# A nanobody against a DUF3168 protein from Nitratidesulfovibrio

The target was a DUF3168 domain-containing protein from Nitratidesulfovibrio.

Target sequence: MSGVDFEQVMQAALAADAGVAGIVSRRIFPLSAPKGAPLPFITYQRVSGAPEAVLDGDAPCERISIQIDAWAKTYAEAKRLAKAVRGVMTGAEFAAELDEDRDLSDEEARVCRVSMDFIVWA

Starting nanobody, numbered sequentially along the chain: EVQLVESGGGLVQPGGSLRLSCVGSGRTLRNSIMGWYRQAPGQEPEFLARIAGAVITKYADSVKGRFTISRDLAKSTVYLQMDYLKPEDTAVYYCNAFFPKTKESAWGQGTQVTVSS

In silico complex, binder last:
């Protein structure tokens, strides 16, 4: 599977989910948000991709590590958004594992972020 | 124990279509990578397609555009829609379940597909 195909499928699934879209509309950006983008929004990036779980013969899958950040003005908003994102990622479409998450804030920028690392087998 | 049973094989004319099914039991397949392989007499097994979750797919170049893998997670079933079949597609078709975390694999017993006039 090409890495472009996965990120595109993932972005489309997040954008189509009513819970996610109700919070961020279409503000789902690769890597970083455009300057001045209004909160709340989501950013995502592939952290790594490596061959895993190889059997004799063909490689049966890829282990994809992807970071998805939920950005909002308040902690409660960021957690609500993160919960919606987690629902999509761990649901039937991707069956992702949440590897870890971190609650982060930048008091100078007055922004809260929940950063989530997911493992997807594809 | 995972058990996989393929069905839907048979005889079909060139240009025709078949839909294979693979029903799994014994343990949840939700976290598995399901795939289809085929083997003709005297040849090595050939990878055809795989699906992770419900939507993440990969195809071998030899069947891309003609074969479509899909999955019903609630029914523990994976499908292979095969269109525009050619005599070269004649083989025994096998279903596979791969569990990435334990690196375990399970295979079905296969279903024969014969494409002939």

Every structure and every verdict on binding here came from computer prediction, not measurement.

## The CDR loops and the target surface around C61

The first mutant was T28S+R30K+A54G. In the binder's CDR1, T28 had no stable contact and R30 hydrogen-bonded to the backbone of target T90, while A54 in CDR2 paired its backbone with that of target A92 and E93. Predicted binding was essentially unchanged, so the starting design remained the parent. Lysine kept the hydrogen bond and also lay against target A95, and glycine kept the pairing, which needs no side chain.

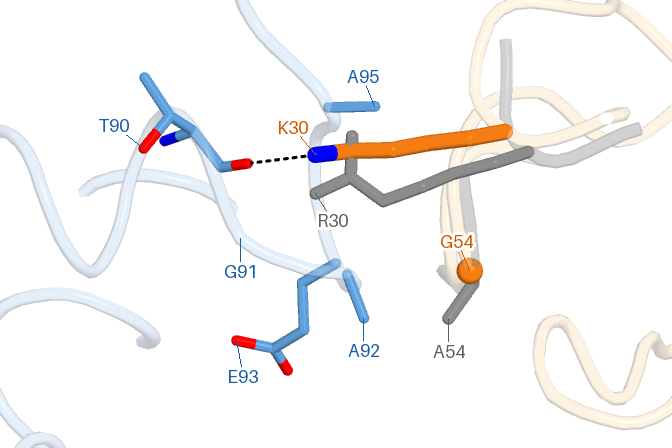
A54G and R30K, with old side chains in gray, new ones in orange, and target T90, G91, A92, E93 and A95 in blue. Each close-up shows one of several predicted models, with close polar atoms joined by dashes; the text goes by what most predictions agree on, which may be fewer bonds.

Next came R50Y+I56P+F98R. In CDR2, R50 hydrogen-bonded to the backbone of target P60 and A122, and I56 nestled against target F6, F94 and A122. Both R50 and CDR3's F98 rested on target P60 and C61. The mutant was predicted to weaken binding greatly, and no reliable complex emerged. Losing arginine's hydrogen bonds, constraining the backbone with proline or putting charge on a nonpolar patch could each have been responsible.

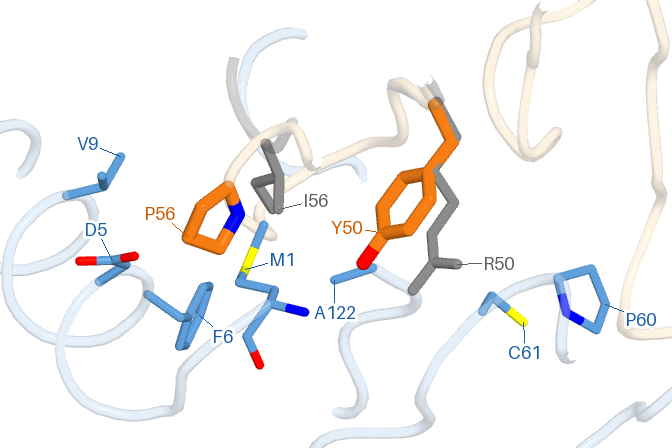
R50Y and I56P laid onto the parent's pose, near target F6, P60, C61 and A122.

A54N+P100L changed the residue paired with target A92 and E93, along with the CDR3 proline that sat on target C61 and W121. It was expected to reduce affinity. The binder's placement was too uncertain to explain why, or to assign the loss to either swap.

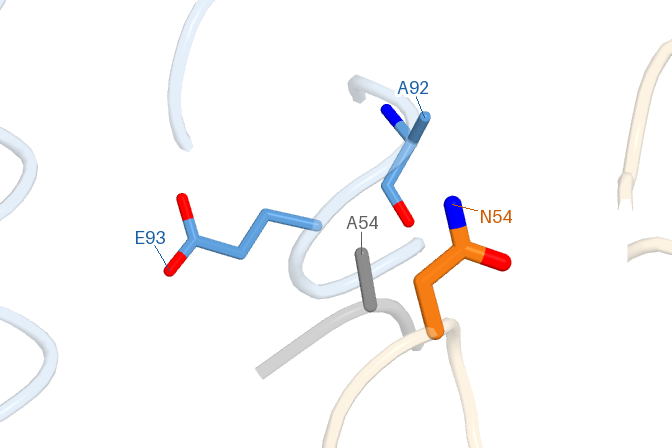
A54N beside target A92 and E93.

I33E+I56K+F98W replaced I33 of CDR1, which touched target C61 and W121, I56, which met target F6, F94 and A122, and F98, which covered target P60 and C61. This was predicted to impair binding severely. There was no trustworthy pose to inspect, but burying charges where isoleucines had met nonpolar surface was a likely cost.

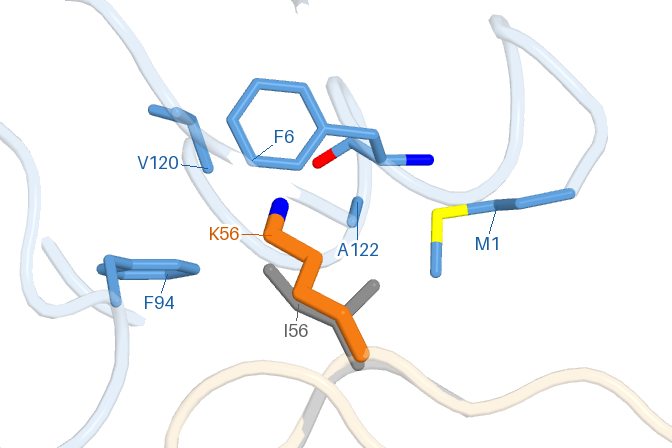
I56K laid onto the parent's pose, among target M1, F6, F94, V120 and A122.

N31Y altered a CDR1 residue that only grazed target A95. Predicted affinity stayed about level, and the swap was not kept. The tyrosine settled against target A95 while binder P100 lost touch with target C61, so the gain and loss may have cancelled.

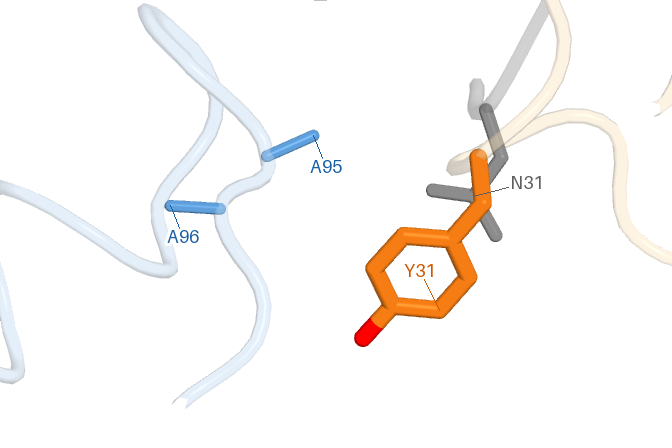
N31Y next to target A95 and A96.

R50M changed only the arginine that lay over target P60 and C61 and bonded to the backbone of target P60 and A122. It was predicted to weaken binding, and the binder could not be placed with confidence. Methionine is long and flexible too, but its side chain donates no hydrogen bonds, which suggested that arginine's polar tip mattered.

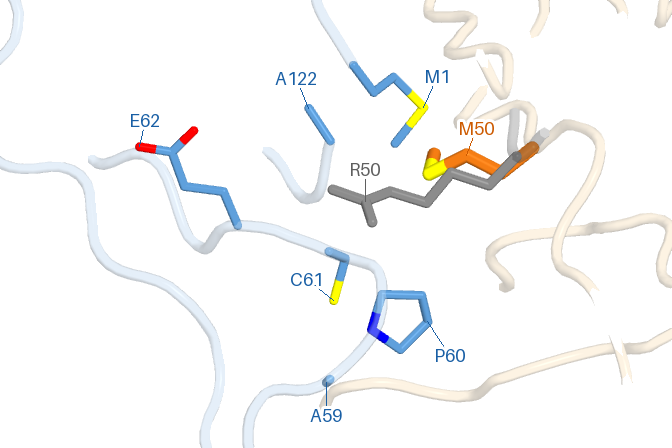
R50M with target P60, C61, E62 and A122.

P100F put an aromatic ring in place of the proline on target C61 and W121. The swap was predicted to strengthen binding, and this mutant became the parent. F100 lay against target A95 and W121, and its broad face probably covered the tryptophan better than proline's small ring had.

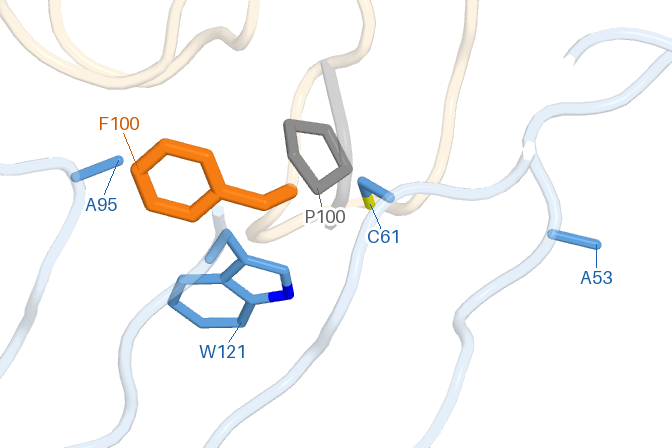
P100F with target A53, C61, A95 and W121.

## CDR2, CDR3 and the target's C-terminal strand

A52V enlarged the CDR2 alanine that touched the target's last residue, A122. It was expected to reduce affinity. Valine met target W121 instead, and binder I33 lost its hold on that tryptophan. Binder F98 exchanged target C61 for L55, and binder K58 reached target P60. The added bulk seemed to disturb the neighboring packing in this parent.

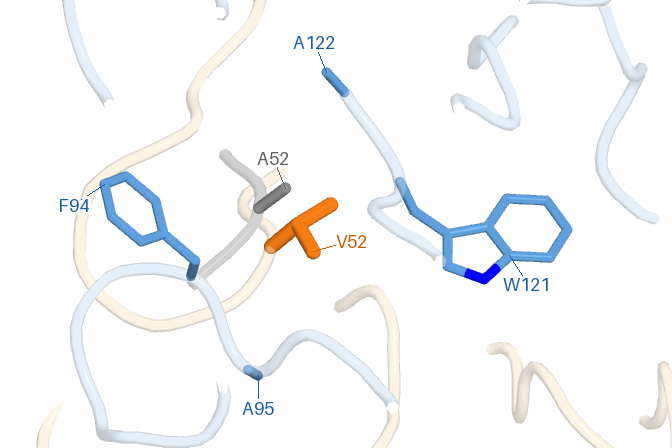
A52V near target F94, A95, W121 and A122.

N96L+F98V lay wholly in CDR3, where N96 had no persistent contact and F98, in this parent, touched target E52, V54 and C61. The pair was predicted to impair binding sharply. The binder shifted, bringing both new side chains and R50 onto target L55, R30 onto target A95 and K103 onto target V54. These gains apparently could not replace the arrangement that the phenylalanine had helped support.

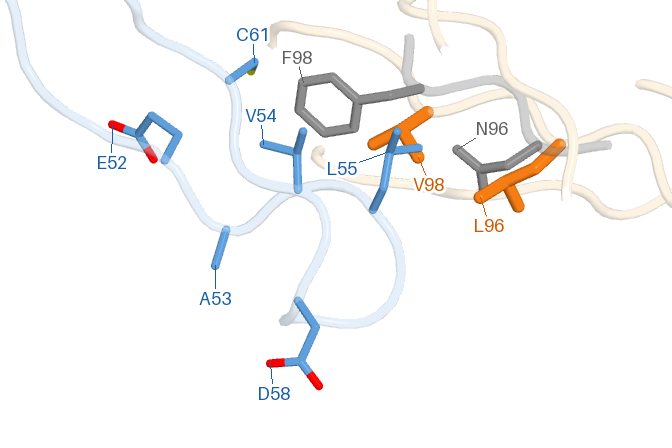
F98V and N96L with target E52, V54, L55 and C61.

G53V+A54R+T57S ran along CDR2. G53 skimmed the target loop from A92 to A95, A54 paired with that loop's backbone, and T57 brushed target V4. The mutant was predicted to weaken binding. V53 pressed on target E93 and F94, but R54 held no stable contact and S57 only brushed target S2 and G3. Binder V55 also lost its packing against target E93, as did binder L73 against target A92. Extra bulk may have pried the paired backbones apart.

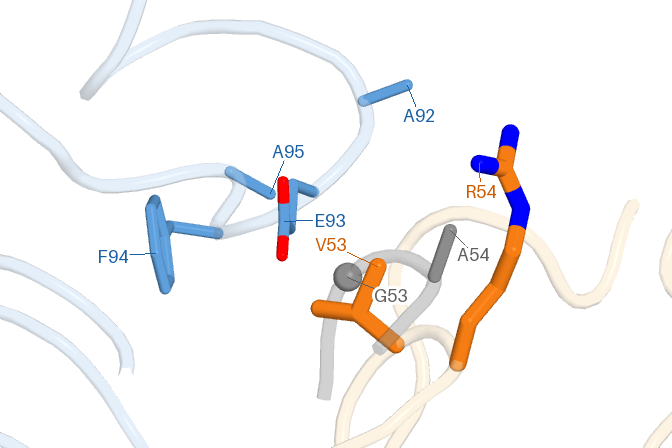
G53V and A54R along target A92, E93, F94 and A95.

R50Q+F100N put amides in place of the arginine bonded to target P60 and A122 and the ring on target A95 and W121. It was expected to reduce affinity greatly, and it gave no dependable pose. Glutamine was probably too short to make arginine's bridge, and asparagine offered little nonpolar surface to the tryptophan.

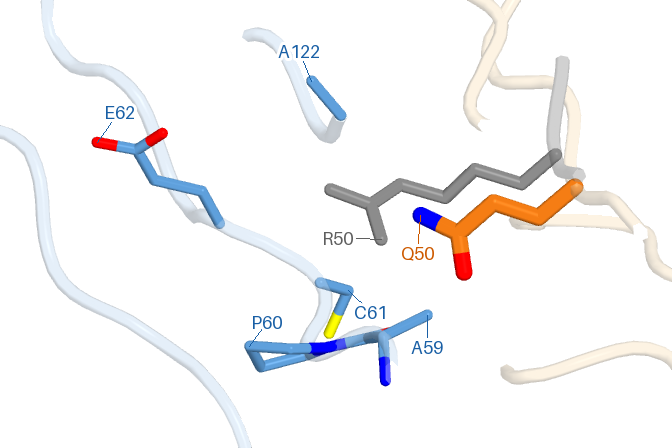
R50Q near target P60, C61, E62 and A122.

## CDR1, CDR2 and the target loops at P60 and A92

In R30K+A54T, the outgoing arginine by now only skimmed target G91 and A92, while the alanine still paired with target A92 and E93. The mutant was predicted to improve binding and became the parent. T54 kept the backbone pairing and K30 had no stable partner, so the contacts did not explain the gain. Threonine favors an extended backbone and might have steadied the pairing, but neither swap was tested alone.

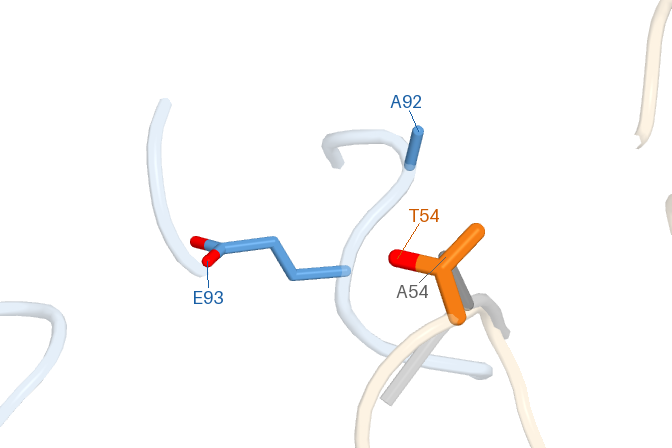
A54T beside target A92 and E93.

I33L moved the branch point of the side chain lying on target C61 and W121. It was predicted to impair binding. Leucine kept only target C61, and binder A52 came away from target A122, although binder T54 gained packing on target A92. A looser grip on the target's terminal strand was the likely cost.

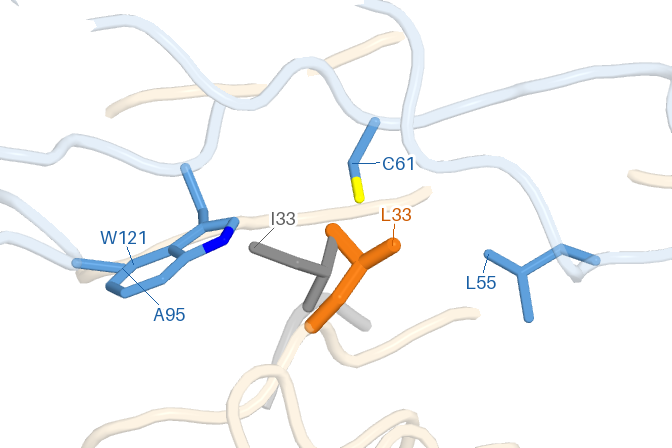
I33L with target L55, C61, A95 and W121.

R50I+F98V+K101F replaced the arginine bonded to target P60 and A122, the ring then on target V54 and C61, and a CDR3 lysine that formed a salt bridge with target E97. It was predicted to weaken binding substantially. No convincing complex was found, plausibly because nonpolar side chains could supply neither the hydrogen bonds nor the salt bridge.

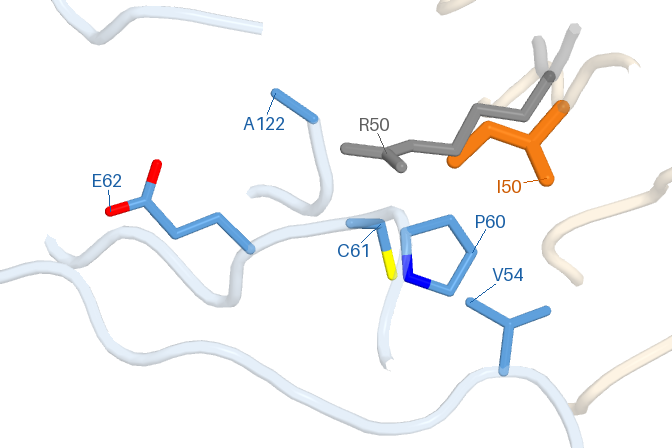
R50I near target V54, P60, C61 and A122.

R50H+K101L again changed the binder's links to the target backbone at P60 and A122 and to the charge of target E97. This pair was expected to reduce affinity. Histidine scarcely reached target P60 and A122, and leucine lay against target E97 with no charge to offer. Binder F98 gained target W121, while binder A52 lost target A122. Packing seemed a poor substitute for the polar interactions.

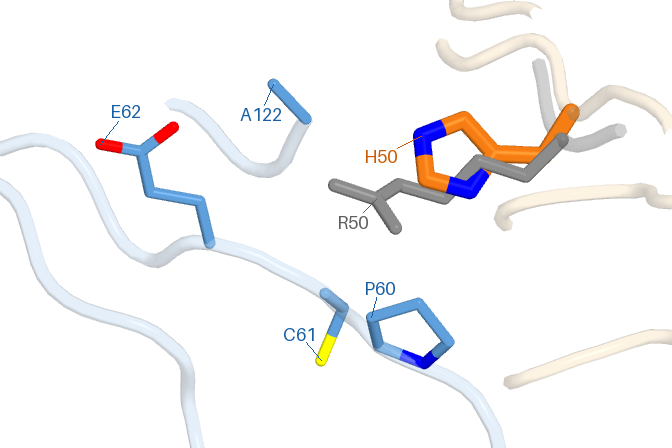
R50H with target P60, C61, E62 and A122.

R50T+T54H+S105G involved the same arginine, the threonine paired with target A92 and E93, and a CDR3 serine with no lasting contact. It was predicted to impair binding heavily. In a shifted pose, T50 held nothing steadily, and binder K58 took up a hydrogen bond to the backbone of target A122. H54 hydrogen-bonded to target E93, but binder V55 lost its backbone pairing with that residue and its packing on target E93 and F94. Without the arginine, CDR2 may have slipped out of position.

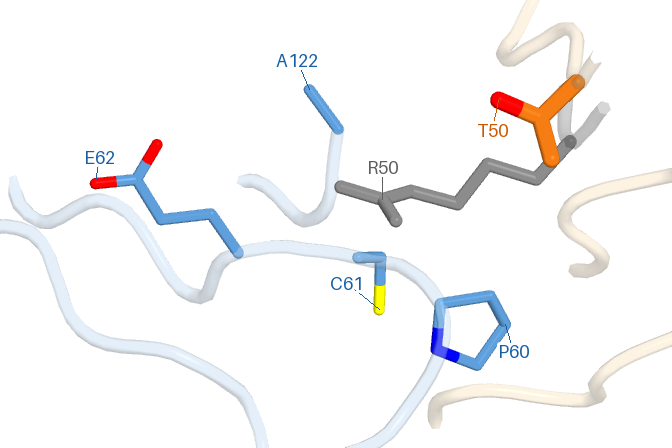
R50T near target P60, C61, E62 and A122.

R50M+A52M put methionines in place of the arginine bridging target P60 and A122 and the alanine resting on target A122. The mutant was expected to reduce affinity by a wide margin. M52 reached target A95 and W121, but M50 merely brushed target L55 and C61. As the pose moved, binder I33 and F98 left target C61, and binder I56 left target V9. Binder I33 found target L55, framework F47 met target A59, and framework Y37 bonded to the backbone of target D56. These additions apparently did not make up for the losses.

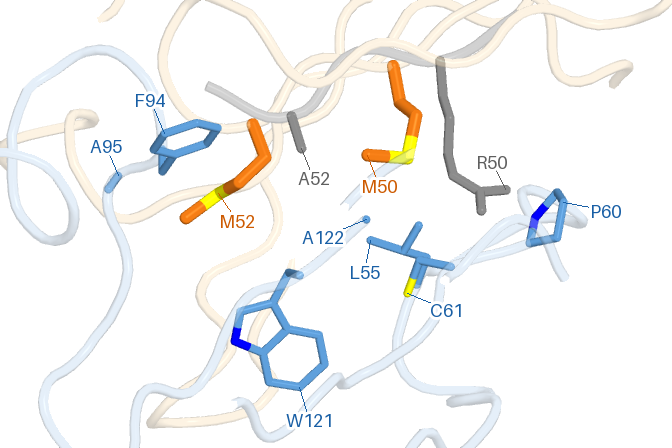
A52M and R50M among target L55, C61, A95, W121 and A122.

I33L+A52V+K58A combined swaps of the isoleucine on target C61 and W121, the alanine on target A122, and a CDR2 lysine without a regular partner. It was predicted to strengthen binding and became the parent. The binder settled into a different pose, with L33 on target V54 and C61, V52 on target W121, and A58 just grazing target P60. Framework Y37 gained target L55, and framework F47 gained target D58 and A59. In exchange, binder R50, I56 and F98 gave up packing on target P60, V9 and C61, respectively.

I33L and A52V had each been predicted to weaken binding alone, in their respective parents. Together they may have been complementary, with valine covering the tryptophan that leucine released, although a contribution from K58A could not be separated out.

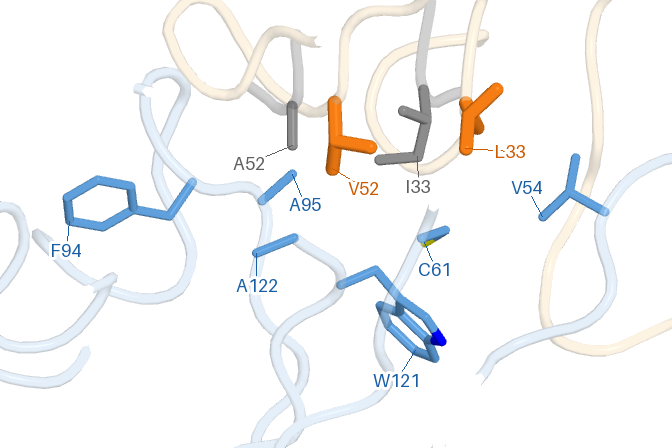
I33L and A52V with target V54, C61, W121 and A122.

K30S+N31L+T57I changed K30, which in this pose hydrogen-bonded to the backbone of target T90, and two residues in glancing contact, N31 with target A95 and T57 with target M1 and S2. It was predicted to weaken binding greatly and was not kept. S30 and L31 only skimmed target A95, and I57 found no stable partner. Serine was probably too short to reach target T90, but that bond had been absent in earlier parents, so it did not fully explain so large a loss.

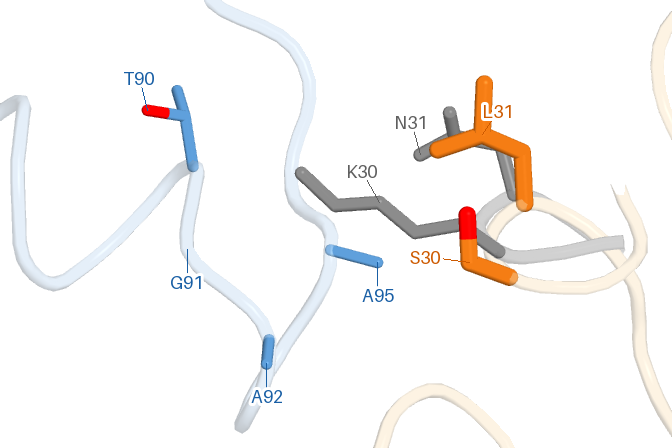
K30S and N31L near target T90, G91, A92 and A95.

## The whole interface

The best design was the parent that arose from I33L+A52V+K58A. Relative to the start it carried R30K+I33L+A52V+A54T+K58A+P100F, a set expected to enhance affinity greatly, and its interface was modelled with confidence.

Final sequence: EVQLVESGGGLVQPGGSLRLSCVGSGRTLKNSLMGWYRQAPGQEPEFLARIVGTVITAYADSVKGRFTISRDLAKSTVYLQMDYLKPEDTAVYYCNAFFFKTKESAWGQGTQVTVSS

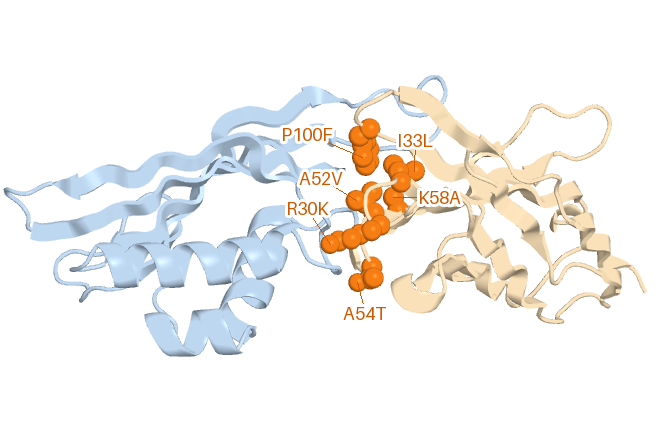
The whole final complex, with the target in pale blue, the binder in pale orange, and side chains that differ from the start as orange spheres.

The predictions most consistently favored arginine at binder position 50, hydrogen-bonded to the backbone of target P60 and A122. Every mutant lacking it fared worse, though only methionine was tried alone. They also favored backbone pairing of binder positions 54 and 55 with the target loop at A92 and E93, with a small residue such as threonine at 54. Beside these, the best design retained hydrophobic V55 against target E93 and F94, and I56 against target M1, F6, F94 and A122.

Around target V54, C61 and W121, the preferred binder surface was nonpolar, with phenylalanines at 98 and 100 and aliphatic side chains at 33 and 52 that were best chosen together. At the rim, the final model placed binder K30 on the backbone of target T90 and binder K103 in a salt bridge with target E52. The framework added Y37 and W107 on target L55, and F47 on target D58 to P60.

The predictions argued against replacing binder R50 or making I33L or A52V alone. Less directly, since the swaps came in groups, they disfavored charge at binder positions 33, 56 or 98, proline at 56, a smaller side chain at 98, a small polar one at 30 or 100, a nonpolar one at 101, and added bulk across 53 and 54.